# A helical minibinder against an antitoxin domain

The surface this binder covers joins a hydrophobic helical patch to a rim of polar and charged residues, several of them in loops. It belongs to an antitoxin Xre/MbcA/ParS-like toxin-binding domain-containing protein from Alphaproteobacteria.

Target sequence: MPLRELTEDGMISPDRLARNLRTTKNEISQTIGIRPESLSRKSRIASVATQTALRHLVEILNAVTPLVGNMVMAYAWFRSEPISGFGGRTPEQIVKDGEFEGLRAHIMRRLEGGYA

Starting minibinder, 89 residues: MERLKRKLRRLIEDLERNPDRAFERVDRVMDEIYEEMLREGADESVIEELVEVYRRKSPRLREFNIELYYYVLASLFSVLARYREERRR

A model of the two together, with the target as the first chain:
């Protein structure tokens, strides 16, 4: 999914993201571990913290999309797939625990070897 | 809960035998799950249990039709999202 389809005014749009993932902003806020207000109020959406959380999600989904089909399926993977190198935590849990960089590195290594 | 688990297991078996109109058949079962949860006033944790049952019982789908495998998971999460929105009222 090209980033430009998910952005508005140079920022990731929670509304566009929710539409593309066929979910709601409330579901996304729970998934990335931020308050629902951070995805509904313009000043909160623009904050560095909110945009960083959205970018982390989008980066992981884009990396996995070719392996599972599309962004909707990647999102289902993100919420459900136990990752053995992280104690069986899902990508959602790993990112919410603050381990985004470790998860990204893990995914990149697996893409080299044929992700499984 | 057992009725919903049986419905899901039957769906998995049906999809493994015959993939014709798989997305339509999944959607129909998901609507049935959603409606039953509404009728019973079920706790939303029911969906978490169904996701676990699905993951355990569908390794063949994952191996041979990975898009359909994740479509079912996506549909379960869609039911959860719909249910949460309805119950928030």
């Amino acid at each position: 999914m090209p980033l430009r389809e998910l952005t508005e005014d140079g920022m990731i749009s929670p509304d566009r993201l929710a539409r593309n993932l066929r979910t709601t902003k409330n579901e996304i806020s729970q998934t990335i571990g931020i308050r629902p207000e951070s995805l509904s109020r313009k000043s909160r959406i623009a904050s560095v913290a909110t945009q960083t959380a959205l970018r982390h999600l989008v980066e992981i989904l884009n990396a996995v999309t070719p392996l599972v089909g599309n962004m909707v399926m990647a999102y289902a993977w993100f919420r459900s797939e136990p990752i053995s190198g992280f104690g069986g935590r899902t990508p959602e849990q790993i990112v919410k625990d603050g381990e985004f960089e470790g998860l990204r590195a893990h995914i990149m290594r697996r893409l080299e070897g044929g992700y499984a | 809960m057992e009725r919903l688990k049986r419905k899901l297991r039957r769906l998995i078996e049906d999809l493994e035998r015959n993939p014709d109109r798989a997305f339509e058949r999944v959607d129909r079962v998901m609507d049935e799950i959603y409606e039953e949860m509404l009728r019973e006033g079920a706790d939303e944790s029911v969906i978490e249990e169904l996701v676990e049952v699905y993951r355990r019982k569908s390794p063949r789908l994952r191996e041979f039709n990975i898009e359909l495998y994740y479509y079912v998971l996506a549909s379960l999460f869609s039911v959860l999202a719909r249910y949460r929105e309805e119950r928030r009222r």

The binder presents mainly its fourth helix. At one end, its Glu67, Tyr70 and Tyr71 gather around target Met73. In the middle, its Phe77 lies against target Ala76, Arg79 and Ser80, and farther along its Ala81, Arg84 and Glu85 meet the region of target Thr24 and Glu27. The third helix adds Arg55 and Arg62.

Every structure and every statement about binding here comes from computation, not measurement. Each mutant is made from, and compared with, the best design so far, called the working design.

## Glu67Lys and Tyr70Arg

For the Glu67Lys/Tyr70Arg mutant, the predicted strength of binding shrinks greatly. Binder Glu67 originally rests on target Gly69 and Met73, while Tyr70 covers target Val68, Met73 and Trp77 and hydrogen-bonds to Glu81. The mutant cannot be placed reliably, perhaps because two positive side chains suit this largely nonpolar patch poorly.

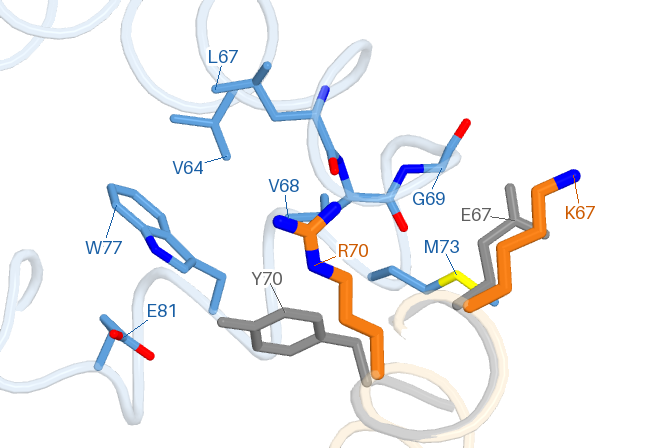
Tyr70Arg and Glu67Lys overlaid on the earlier pose near target Val68, Met73 and Trp77, with old side chains gray, new ones orange and target residues blue. In every panel, a dashed line is a polar contact in that particular model; a bond that most other predictions lack is treated as absent in the text.

## Arg84Lys and Glu85Leu

The Arg84Lys/Glu85Leu mutant shows much reduced predicted binding. In the working design, Arg84 forms a salt bridge with target Glu27 and a hydrogen bond with Gln30, and binder Glu85 leans on target Thr24. Lysine keeps a charge and leucine removes one, but without a dependable complex neither effect can be traced.

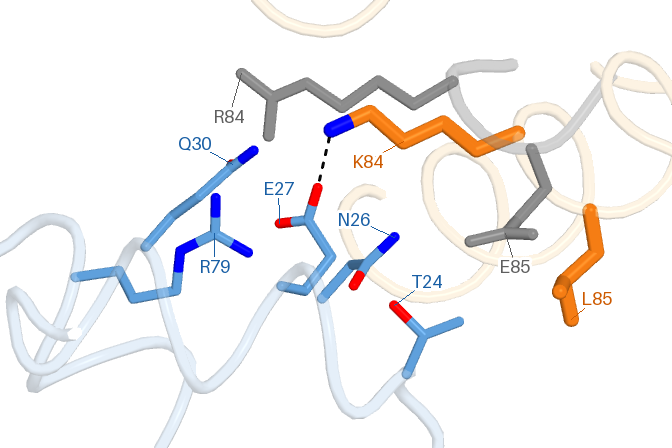
Arg84Lys and Glu85Leu beside target Thr24, Glu27 and Gln30.

## Arg55Lys and Arg84Ala

Arg55Lys with Arg84Ala brings a large loss in computed affinity. Binder Arg55 starts out against target Pro82, and lysine at least preserves its charge. Alanine cannot supply the salt bridge to target Glu27, a plausible cost, although the mutant's position is uncertain.

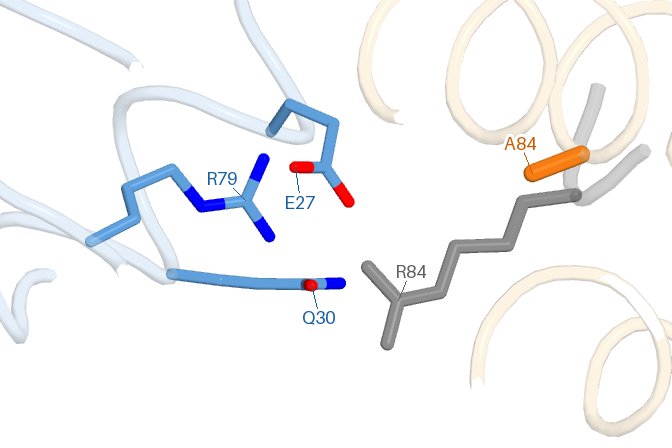
Arg84Ala with target Glu27, Gln30 and Arg79.

## Arg55Asn and Glu85Asn

The binder is altered by Arg55Asn and Glu85Asn, and its modelled grip is greatly loosened. Short, neutral amides replace the longer side chains that reach target Pro82 and Thr24. No trustworthy arrangement emerges, possibly because two separate edges of the interface lose support together.

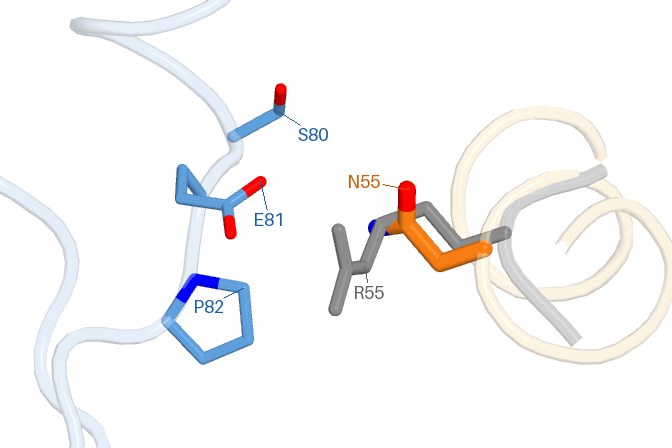
Arg55Asn near target Ser80, Glu81 and Pro82.

## Glu67Pro and Glu85Leu

With Glu67Pro and Glu85Leu, expected binding strength falls steeply. The proline retains contact with target Met73 but gives up Gly69, and the leucine fails to hold target Thr24. Added hydrophobicity buys no new packing here, and proline may also disturb the binder's fourth helix.

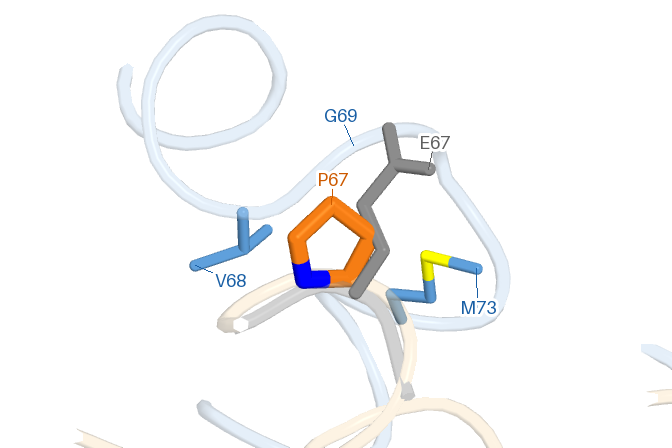
Glu67Pro with target Val68, Gly69 and Met73.

## Arg55Lys and Arg84Leu

The Arg55Lys/Arg84Leu mutant shows far weaker predicted binding and has no well-defined placement. Leucine offers more bulk than alanine but is equally unable to pair with target Glu27. Both have been tried alongside binder Lys55, so their share of the damage is unresolved.

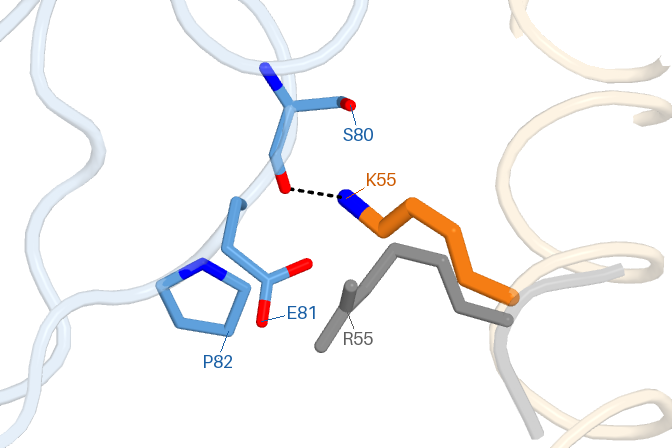
Arg55Lys beside target Ser80, Glu81 and Pro82.

## Arg62Tyr and Phe77Tyr

Arg62Tyr with Phe77Tyr gives a loss in computed affinity. Binder position 62 trades a salt bridge with target Glu81 for a glancing contact with Arg110. Binder Tyr77 stays against target Arg79 but lacks phenylalanine's packing with Ala76 and Ser80. Either change could account for the decline.

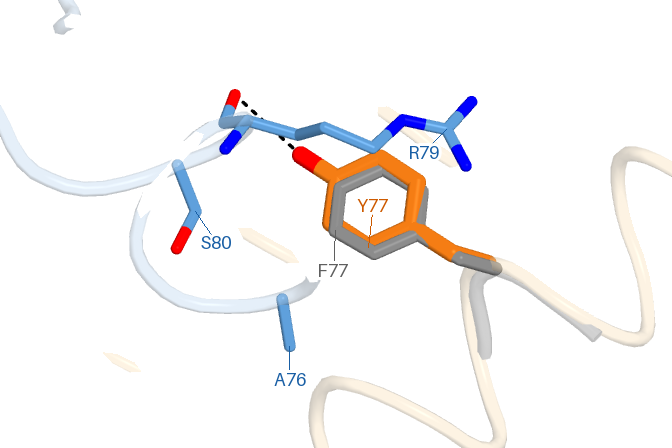
Phe77Tyr with target Ala76, Arg79 and Ser80.

## Glu85Asn and Arg88Thr

Glu85Asn and Arg88Thr loosen the predicted grip. Near the end of the binder's fourth helix, Glu85 rests on target Thr24 and Arg88 just grazes Asn26. Neither replacement keeps a consistent contact, which suggests that the shorter side chains lack the reach.

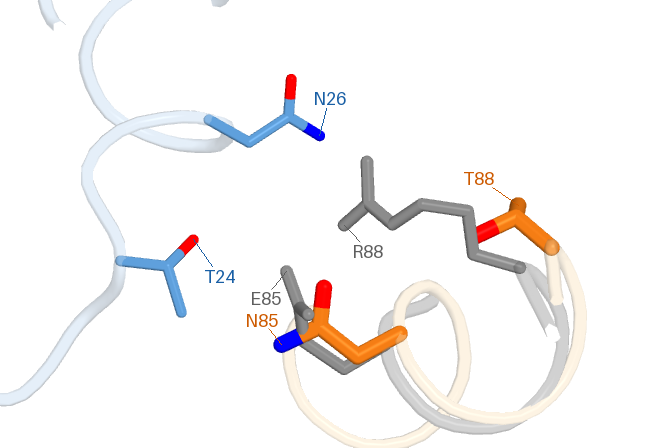
Glu85Asn and Arg88Thr near target Thr24 and Asn26.

## Arg55Ile and Tyr70Lys

For Arg55Ile/Tyr70Lys, modelled binding strength drops sharply, and the complex is poorly defined. A branched hydrocarbon replaces the arginine beside target Pro82, and a flexible cation replaces the ring over target Val68, Met73 and Trp77. Burying a charge there would probably be costly.

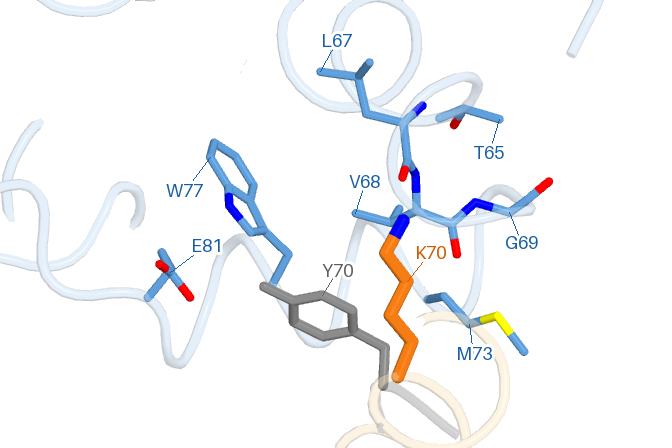
Tyr70Lys overlaid on the earlier pose, with target Val68, Met73, Trp77 and Glu81.

## Arg55Val and Glu67Gln

The Arg55Val/Glu67Gln mutant shows greatly reduced predicted binding. Binder Val55 only brushes target Ser80 and Pro82, and Gln67 only skims target Val68, Gly69 and Met73. Packing thins at both sites, even though glutamine is nearly the same size as glutamate.

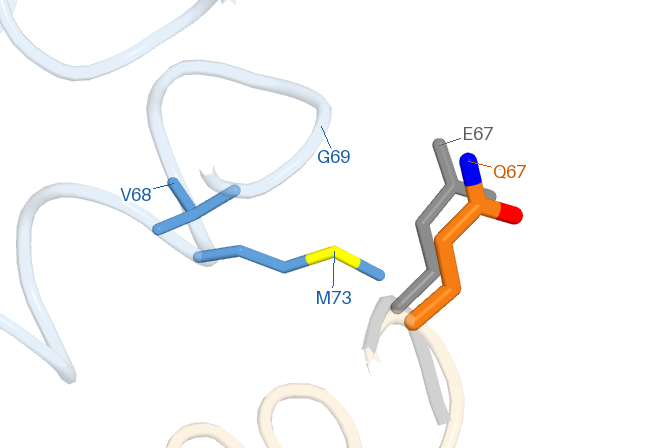
Glu67Gln beside target Val68, Gly69 and Met73.

## Leu73Met and Arg84Lys

Leu73Met with Arg84Lys brings essentially no change in computed affinity. The binder's new methionine settles against target Ala76 and Ser80, which leucine hardly reaches. Binder Lys84 preserves both the salt bridge to target Glu27 and the hydrogen bond to Gln30. Lysine thus appears an adequate substitute in this pairing, but neither mutation is carried forward.

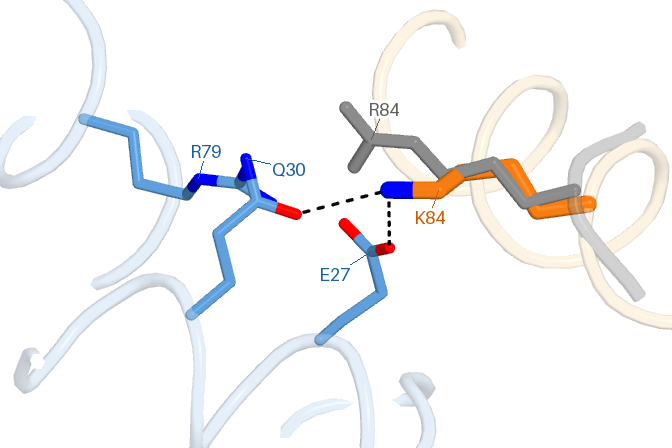
Arg84Lys with target Glu27, Gln30 and Arg79.

## Phe77Tyr and Glu85Asp

The binder is altered by Phe77Tyr and Glu85Asp, and its expected grip slackens. Tyr77 hydrogen-bonds to the backbone of target Arg79 and packs with Arg79 and Ser80, but leaves Ala76. Binder Asp85 keeps its charge yet loses target Thr24, hinting that length matters for that contact. Elsewhere, binder Glu67 slips off target Met73.

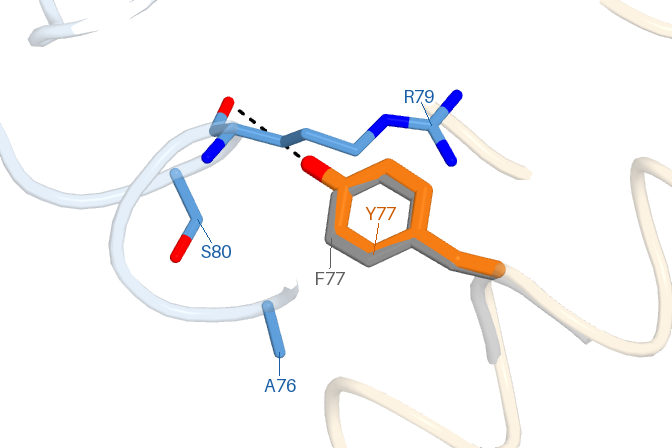
Phe77Tyr near target Ala76, Arg79 and Ser80.

## Glu67Thr and Arg84Val

For Glu67Thr/Arg84Val, predicted binding strength shrinks greatly, with no reliable binding geometry. Valine cannot make the ion pair with target Glu27. Both new residues also branch close to the backbone, which may destabilize the binder's fourth helix.

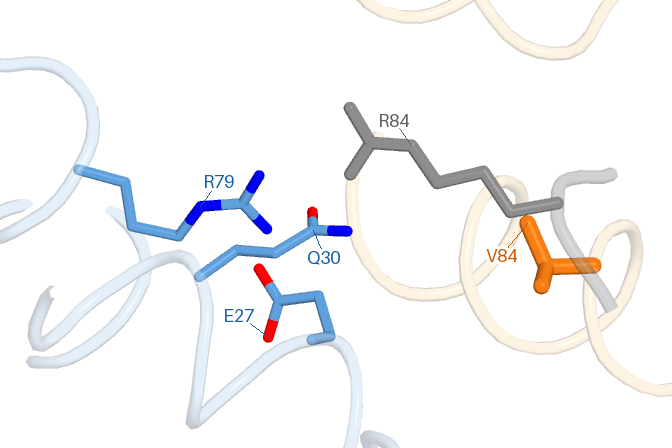
Arg84Val beside target Glu27, Gln30 and Arg79.

## Glu67Asp and Arg88Glu

The Glu67Asp/Arg88Glu mutant shows much poorer modelled binding. One mutation shortens the side chain lying on target Gly69 and Met73, and the other reverses a charge at the fringe, near target Asn26. The mutant's placement is uncertain, and these modest original contacts do not explain so large a loss.

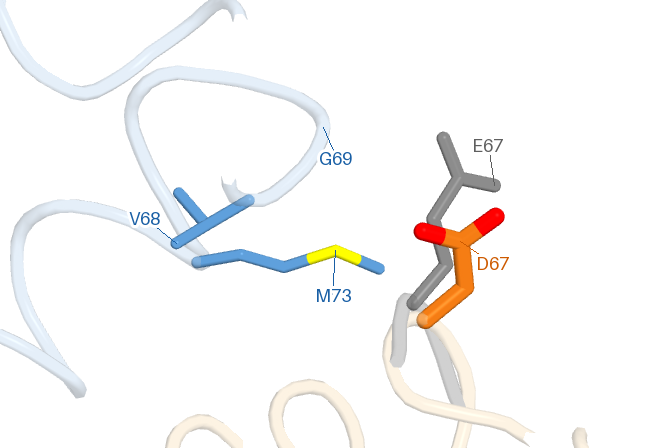
Glu67Asp with target Val68, Gly69 and Met73.

## Arg55Glu and Arg62Met

Arg55Glu with Arg62Met causes a large loss in predicted affinity. The binder's third helix gives up its salt bridge to target Glu81 and acquires a negative charge near the same loop. Repulsion is a reasonable guess, though there is no dependable structure to support it.

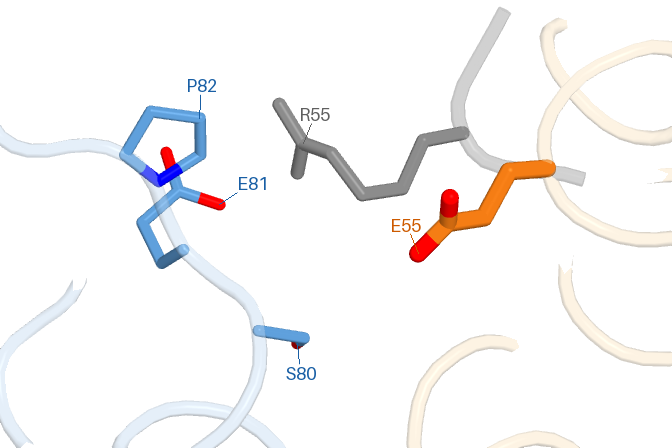
Arg55Glu near target Ser80, Glu81 and Pro82.

## Phe77Tyr and Arg82Phe

The binder is altered by Phe77Tyr and Arg82Phe, and its predicted grip is greatly tightened. Binder Arg82 has no lasting contact with the target, whereas Phe82 lies across the target loop of Arg22, Thr23 and Thr24. An aromatic ring plausibly suits the threonine methyl groups and the hydrocarbon stem of arginine. Binder Tyr77 rests on target Ala76 and Arg79.

The wider interface adjusts as well. Binder Phe23 gains contact with target Met73, binder Tyr70 with target Ala76, and binder Tyr71 hydrogen-bonds to target Arg22. In exchange, the binder loses Arg55's packing on target Pro82 and Arg84's hydrogen bond to target Gln30. The new loop contact is an attractive explanation, but neither mutation is tested alone. Both enter the working design.

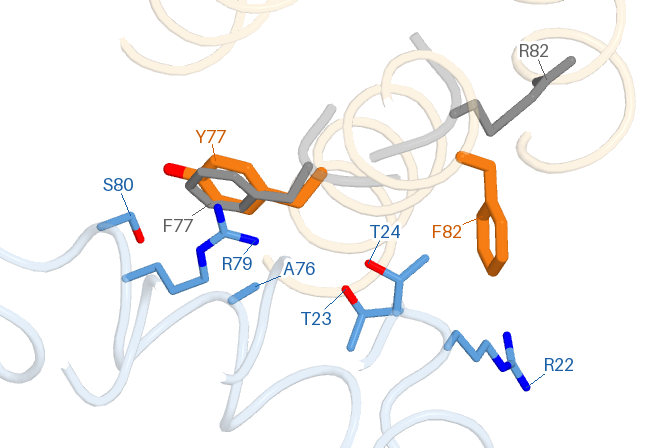
Phe77Tyr and Arg82Phe with target Arg22, Thr23, Thr24, Ala76 and Arg79.

## Arg55Glu and Arg84Ala

When Arg55Glu and Arg84Ala are added to this design, computed binding strength falls sharply. Binder position 55, already only lightly engaged, now just brushes target Ser80. Ala84 forfeits the salt bridge to target Glu27, and binder Glu85 loses a hydrogen bond to target Asn26. The new loop packing apparently cannot make up for these changes.

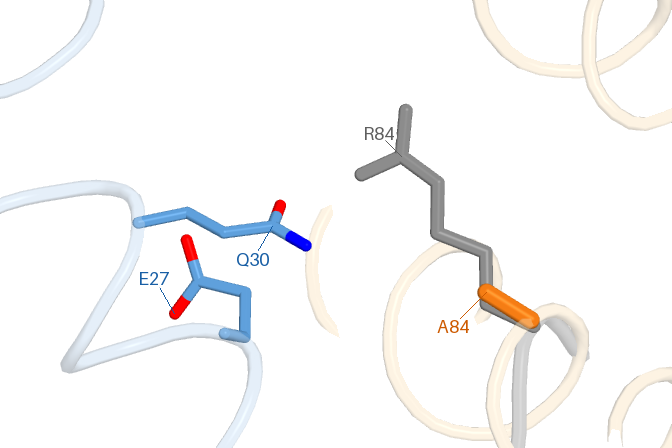
Arg84Ala beside target Glu27 and Gln30.

## Phe23Trp and Tyr70Ile

The Phe23Trp/Tyr70Ile mutant shows severely reduced predicted binding and cannot be positioned with confidence. Phe23, on the binder's second helix, shares target Met73 with binder Tyr70. Tryptophan may crowd that site, and isoleucine may be unable to cover target Val68, Ala76 and Trp77 as a flat ring does.

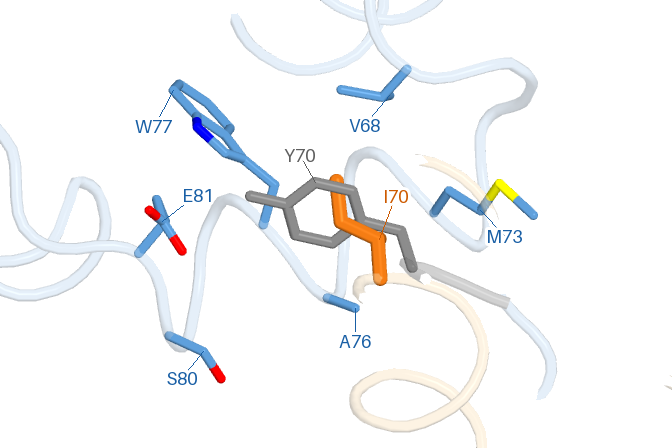
Tyr70Ile with target Val68, Met73, Ala76 and Trp77.

## Arg9Leu and Tyr70Phe

Arg9Leu with Tyr70Phe yields a gain in computed affinity. Binder Phe70 keeps the packing against target Val68, Met73, Ala76 and Trp77 while dropping the hydrogen bond to Glu81, so the ring seems to matter more than the hydroxyl. Position 9, on the binder's first helix, makes no persistent target contact before or after. The contacts do not explain the gain itself, and both mutations are kept.

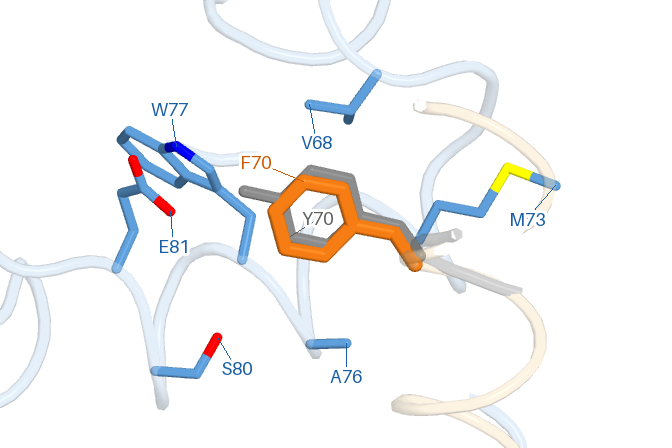
Tyr70Phe with target Val68, Met73, Trp77 and Glu81.

## The resulting design

The best design overall carries Arg9Leu, Tyr70Phe, Phe77Tyr and Arg82Phe. It is predicted to bind far better than the starting design, with a confidently modelled interface.

Final sequence: MERLKRKLLRLIEDLERNPDRAFERVDRVMDEIYEEMLREGADESVIEELVEVYRRKSPRLREFNIELYFYVLASLYSVLAFYREERRR

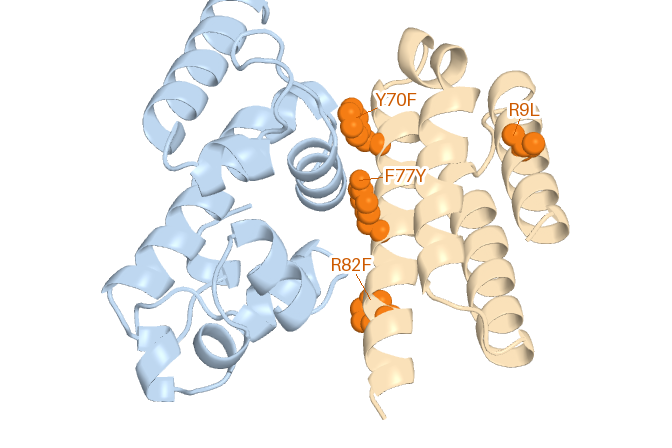
The whole final complex, with the target pale blue, the binder pale orange and the side chains that differ from the start as orange spheres.

## What this target wants from a binder

The predictions favor a helix bearing a row of aromatic rings. Binder Phe70 covers the hydrophobic patch around target Met73, supported by binder Phe23 and Tyr71. Binder Tyr77 lies over target Ala76, Arg79 and Ser80, although tyrosine there accompanies a gain only alongside Phe82, which covers the target loop from Arg22 to Thr24.

Around these rings, the predictions favor long, charged side chains. Binder position 84 suits a cation facing target Glu27, either arginine or possibly lysine, and binder Arg62 pairs with target Glu81. Binder Arg55 ends up hydrogen-bonded to the backbone of target Ser80. Glutamate is preferred at binder position 67, against target Gly69 and Met73, and at 85, against target Thr24 and Asn26.

The changes to avoid are a charged or nonaromatic residue at binder position 70, loss of the positive charge at 62 or 84, and the replacements tried at 55, 67 and 85, even conservative ones. All accompany weaker predicted binding, though every mutant carries two mutations, so each single preference remains an inference.